# Single and paired edits to a nanobody designed against ThiS

The target was ThiS, a small bacterial sulfur carrier protein of thiamine biosynthesis.

Target sequence: MITVNNRDQLDWTENMTVRDILKLMGHTYSLITVTVNDQLVEDEDYDSFIVPDHAFVSVFHLAHGG

The site lay mostly in loops of the target, at E14, N15, Q39 to V41, S48 to I50 and P52, with a helix contributing the acidic E44 and D45. The binder was a 123-residue nanobody, numbered sequentially along its chain.

Starting design: EVQLVESGGRLVRTGGSLRLSCAASGFTSSNYAIGWFRQAPGKEREVVAAIFSDGGTTWHADFVKGRFTISRDNAKNTVYLQMNSLKPEDTAVYYCAASERPYWIKERSYTYWGQGTQVTVSS

All structures and binding outcomes described here were predicted by computation, and none was measured in an assay. Each round edited the best design so far, the incumbent, which was replaced only when a variant ranked higher. Edits always refer to binder residues.

## 1. W59L

W59, in the binder's CDR2 loop, rested against target N15 and I50. The predicted affinity conferred by W59L trailed that of the incumbent. The variant could not be placed reliably on the target, perhaps because leucine was too small to replace the broad indole ring.

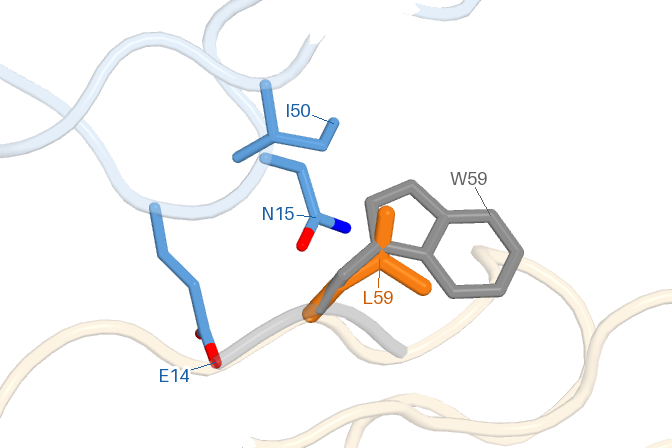
W59L near target E14, N15 and I50, with the old side chain gray, the new one orange and target residues blue. Only one of the repeated predictions is pictured each time, with dashes for its possible hydrogen bonds; the text follows the consensus of the predictions, so the two can differ.

## 2. Y103F

Y103F removed the hydroxyl from a CDR3 residue that lay against target F49 and P52 and shared a backbone hydrogen bond with I50. Predicted binding held, and the incumbent stayed. Phenylalanine kept these contacts, suggesting that the hydroxyl contributed little.

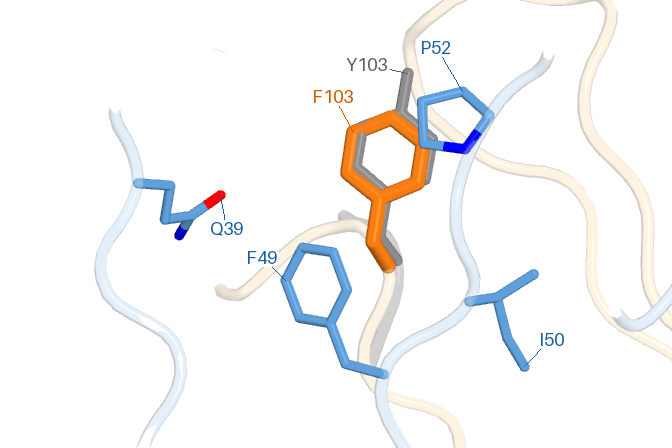
Y103F beside target Q39, F49, I50 and P52.

## 3. F52P

Binder F52, in CDR2, leaned on target I50. The F52P variant was predicted to bind worse. No dependable complex emerged; proline probably gave up hydrophobic contact and may also have distorted the loop.

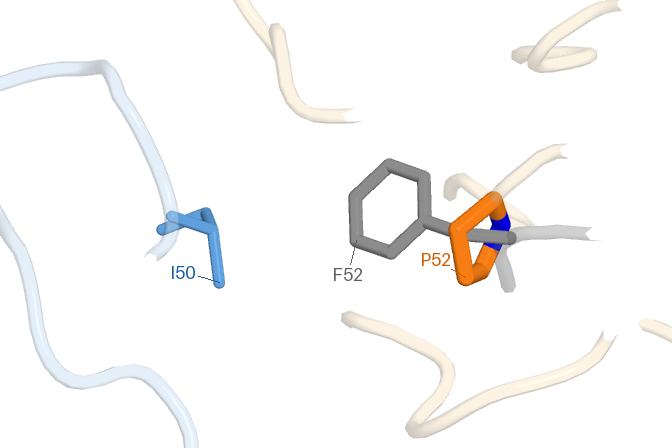
F52P beside target I50.

## 4. W59S

W59S put serine in place of the tryptophan covering target N15 and I50. Upon this edit, the complex was expected to form less readily. Its geometry was uncertain, as with leucine, consistent with a need for a large, flat side chain here.

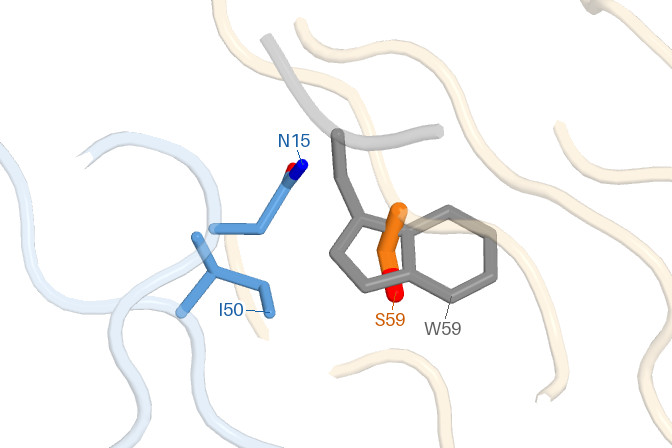
W59S near target N15 and I50.

## 5. K106R

Binder K106, in CDR3, formed a salt bridge with target D45 and touched S48. For K106R, the model expected binding to hold, and lysine was retained. Arginine made the same contacts, as might be expected of another long, positively charged side chain.

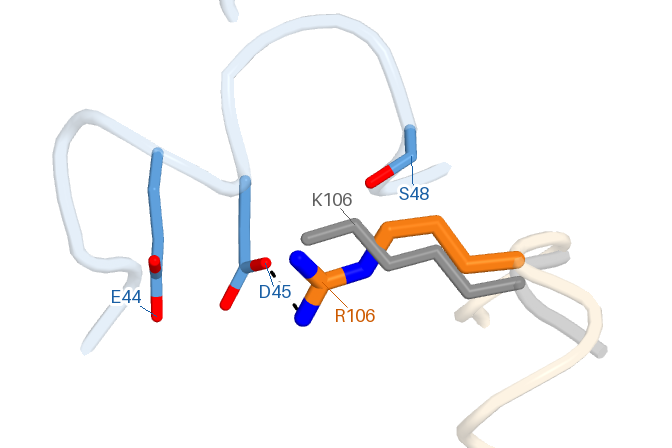
K106R near target E44, D45 and S48.

## 6. D54E and I105P

D54E lengthened a CDR2 residue that grazed target P52, while I105P replaced a CDR3 residue that contacted target S48 and I50 and hydrogen-bonded to S48, backbone to backbone. The pair's predicted affinity fell short of the incumbent's. No reliable placement was found. Proline lacks an amide hydrogen and could have disrupted the backbone pairing, although neither edit was tested alone.

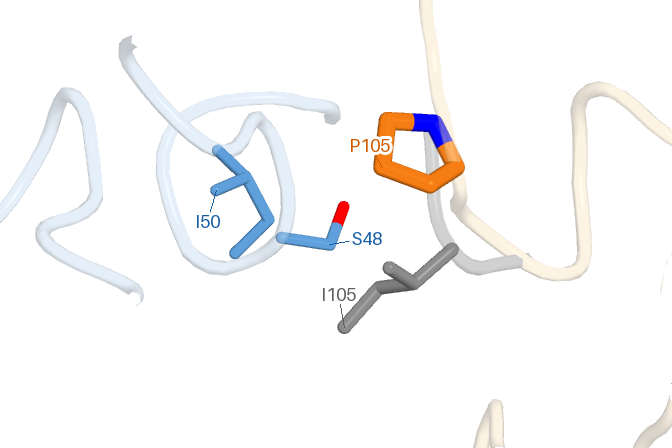
I105P beside target S48 and I50.

## 7. Y103V

Y103V replaced the ring lying against target F49 and P52 with a short, branched side chain. Computed binding worsened. The binder's position became uncertain, and the contrast with phenylalanine suggested that the aromatic ring mattered.

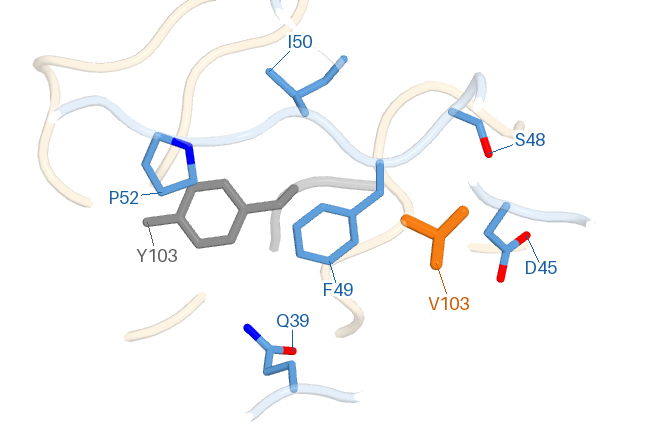
Y103V laid onto the earlier design's pose, near target F49, I50 and P52.

## 8. P102I

Binder P102, in CDR3, had no lasting contact with the target. The P102I variant was predicted to bind better and became the incumbent. Isoleucine only brushed target Q39 and F49, so contacts hardly explained the gain. Removing proline may have let the neighboring binder residues settle more favorably.

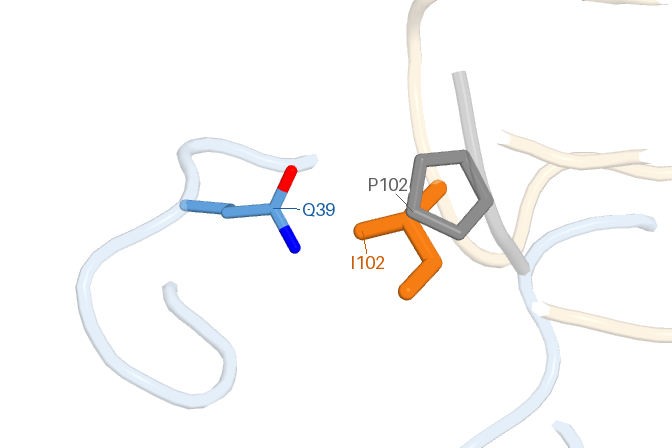
P102I near target Q39.

## 9. I102H

I102H exchanged the isoleucine skimming target Q39 and F49 for a polar ring. With this edit, the modelled complex formed less readily. Histidine kept the same faint contacts and binder W104 gained one with target Q39, which left the loss unexplained. Position 102 may prefer an aliphatic side chain, provided it is not proline.

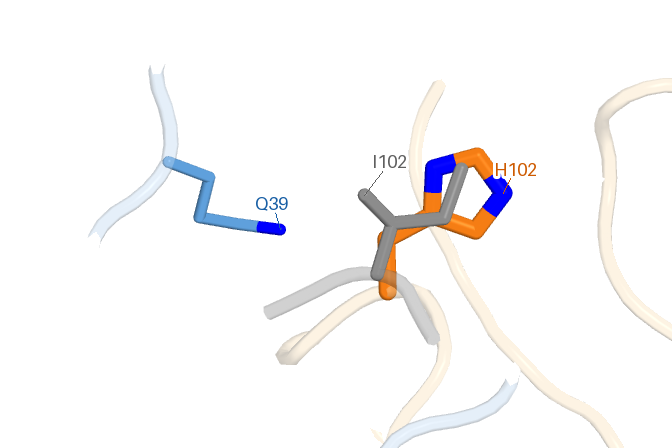
I102H near target Q39.

## 10. F52Y

F52Y added a hydroxyl to the binder ring that met target I50. The model expected binding to fall sharply. The variant had no trustworthy bound arrangement, possibly because a snug, nonpolar contact offered the hydroxyl neither room nor a partner.

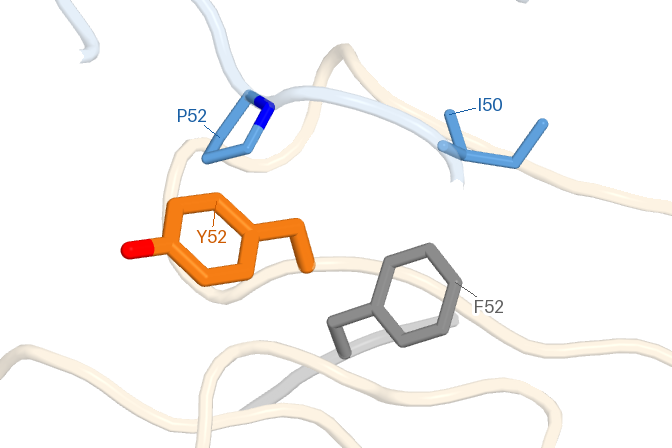
F52Y near target I50 and P52.

## 11. Y103V

Y103V again removed the ring contacting target F49 and P52, this time with binder I102 present. Predicted affinity trailed far behind that of the incumbent. The complex was again poorly defined, suggesting that I102 could not compensate for the missing ring.

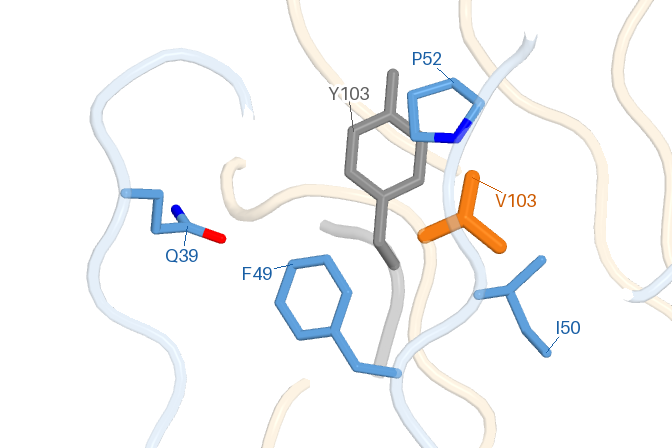
Y103V beside target Q39, F49, I50 and P52.

## 12. T57S and R101L

T57S trimmed a CDR2 residue resting on target P52, and R101L removed a CDR3 charge that had no consistent target partner. Predicted binding worsened. Serine only grazed target P52, and leucine found no stable contact. The lost methyl group was a plausible cause, but losing a positive charge near an acidic target could also have contributed.

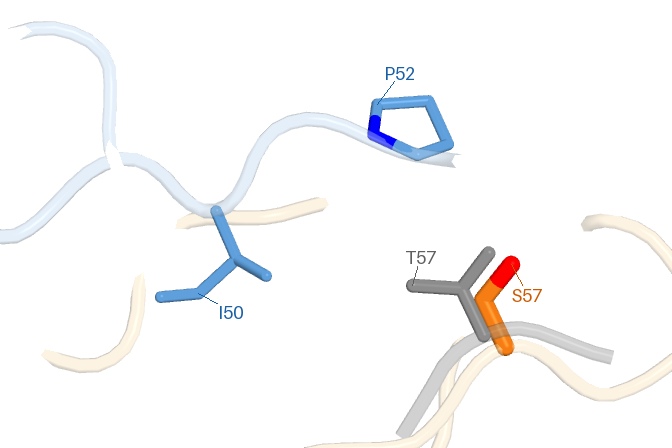
T57S near target I50 and P52.

## 13. W104Y

Binder W104, in CDR3, lay against target D45 and F49 and hydrogen-bonded to D45. The W104Y variant was predicted to bind better and became the incumbent, carrying I102 with it. Tyrosine kept the packing without the hydrogen bond. The contacts did not explain the gain, though the smaller ring may have fitted more comfortably.

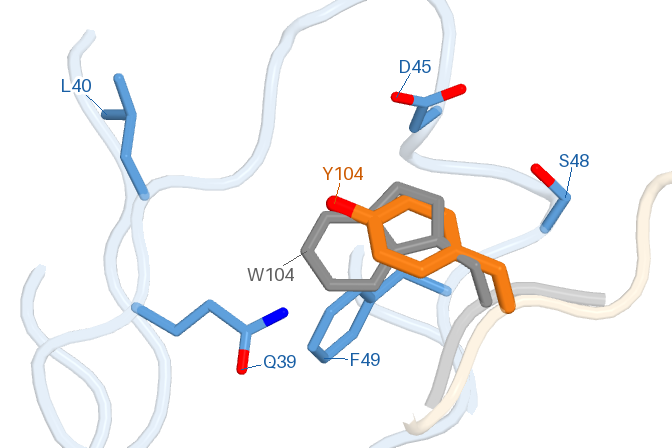
W104Y among target Q39, L40, D45, S48 and F49.

## 14. F52N and T57N

Binder F52 and T57 touched target I50 and P52, respectively. Upon F52N and T57N together, the complex was expected to form far less readily. No convincing placement remained. Polar amides probably suited this nonpolar patch poorly, although their separate effects were unknown.

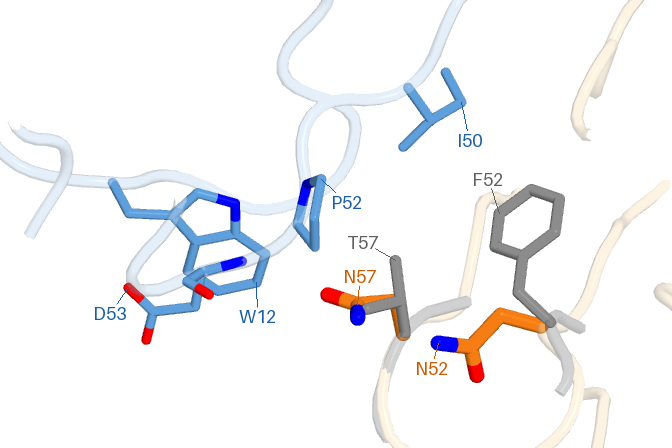
F52N and T57N laid onto the earlier design's pose, near target W12, I50, P52 and D53.

## 15. I105V

Binder I105 sat against target S48 and I50 and paired with the S48 backbone. For I105V, the model expected binding to hold, so isoleucine stayed. Valine preserved the packing and the hydrogen bond, while binder R108 gained a salt bridge with target E44. The shorter branched side chain apparently sufficed.

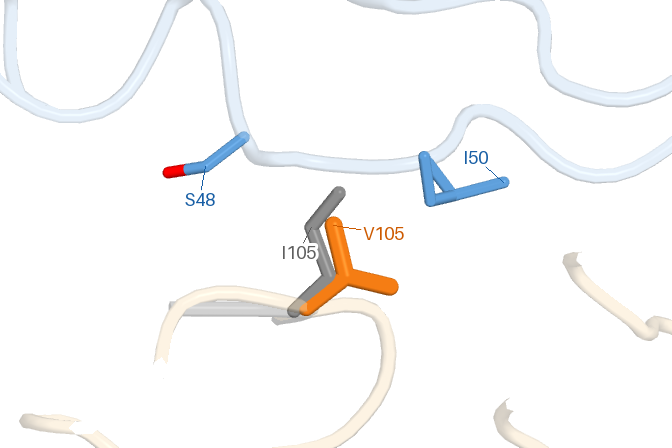
I105V beside target S48 and I50.

## 16. R101H

In the incumbent, binder R101 lightly touched target D45. The predicted affinity conferred by R101H roughly equaled the incumbent's, and the edit was not kept. Histidine made no persistent contact, while binder R108 again paired with target E44. Either R101 contributed little in this design or the new salt bridge offset its loss.

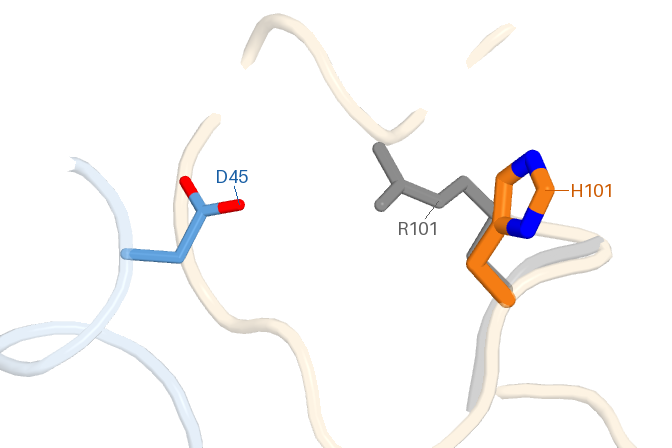
R101H near target D45.

## 17. Y104K

Y104K replaced the ring against target D45 and F49 with a flexible, charged chain. Computed binding worsened. Lysine formed a salt bridge with D45 and still reached F49, and binder Y103 gained contact with target I50. An exposed ion pair, competing with water, was probably worth less than the aromatic surface of tyrosine.

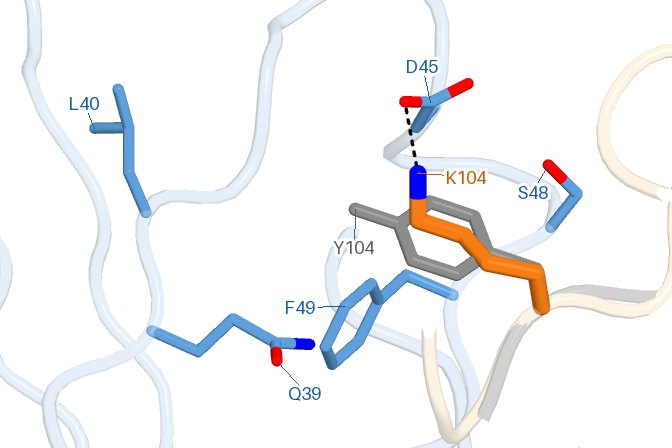
Y104K among target Q39, L40, D45, S48 and F49.

## 18. Y103V and K106F

Binder Y103 engaged target F49, I50 and P52, while K106 by now contacted only target S48. The variant with Y103V and K106F was predicted to bind much worse. It could not be positioned with confidence. Y103V had been damaging alone and could account for the loss, leaving the effect of K106F unresolved.

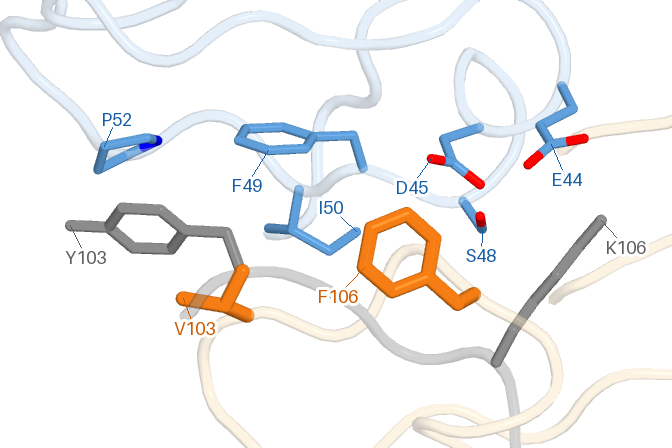
Y103V and K106F near target D45, S48, F49, I50 and P52.

## 19. T58Y and K106N

Binder T58, in CDR2, made only glancing contact with target E14 and N15, and K106 rested on target S48. Upon T58Y and K106N, the modelled complex formed more readily, and both edits were kept. Tyrosine lay against E14, while asparagine maintained the S48 contact. The ring may have added useful surface, but the gain could not be assigned to either edit.

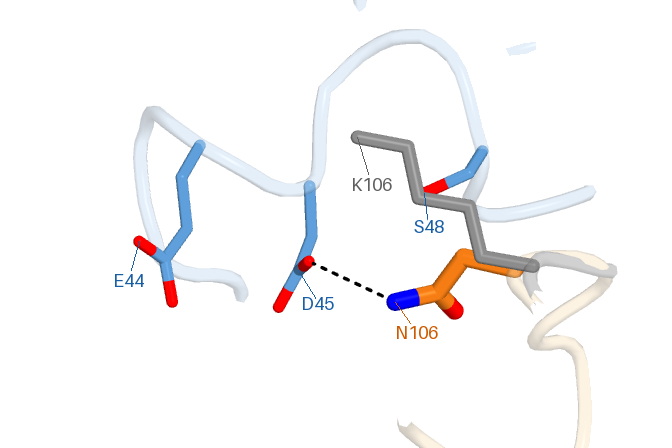
K106N near target E44, D45 and S48.

## The final design and what the predictions favored

The best design came from round 19 and carried T58Y, P102I, W104Y and K106N. Its predicted binding was far better than that of the starting design, and its interface was modelled with confidence.

Final design: EVQLVESGGRLVRTGGSLRLSCAASGFTSSNYAIGWFRQAPGKEREVVAAIFSDGGTYWHADFVKGRFTISRDNAKNTVYLQMNSLKPEDTAVYYCAASERIYYINERSYTYWGQGTQVTVSS

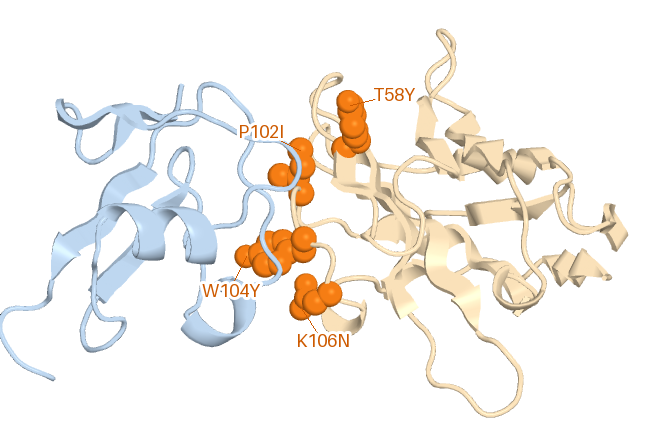
The final complex, with the target pale blue, the binder pale orange and side chains that differ from the start as orange spheres.

The predictions favored a binder whose CDR3 paired with the target backbone, Y103 to target I50 and I105 to target S48, while covering the nonpolar target residues F49, I50 and P52. Binder position 103 called for an aromatic ring, either tyrosine or phenylalanine, and 105 accepted isoleucine or valine. Tyrosine ranked above tryptophan and lysine at 104, and isoleucine above proline and histidine at 102, despite little direct contact there.

In CDR2, the predictions favored phenylalanine at 52 and tryptophan at 59, both against target I50. Support for T57 against target P52 and Y58 against target E14 came only from paired edits. The framework residue H60 added a backbone hydrogen bond to target N15. Charge appeared secondary: binder R101 and R108 formed salt bridges with target D45 in the final model, but histidine had been tolerated at 101, and the best design had no charge at 106.

The predictions argued against shrinking the aromatic residues at binder positions 52, 59 and 103, adding a hydroxyl at 52, trading the ring at 104 for a salt bridge and, less certainly, placing proline at 105, where the backbones paired.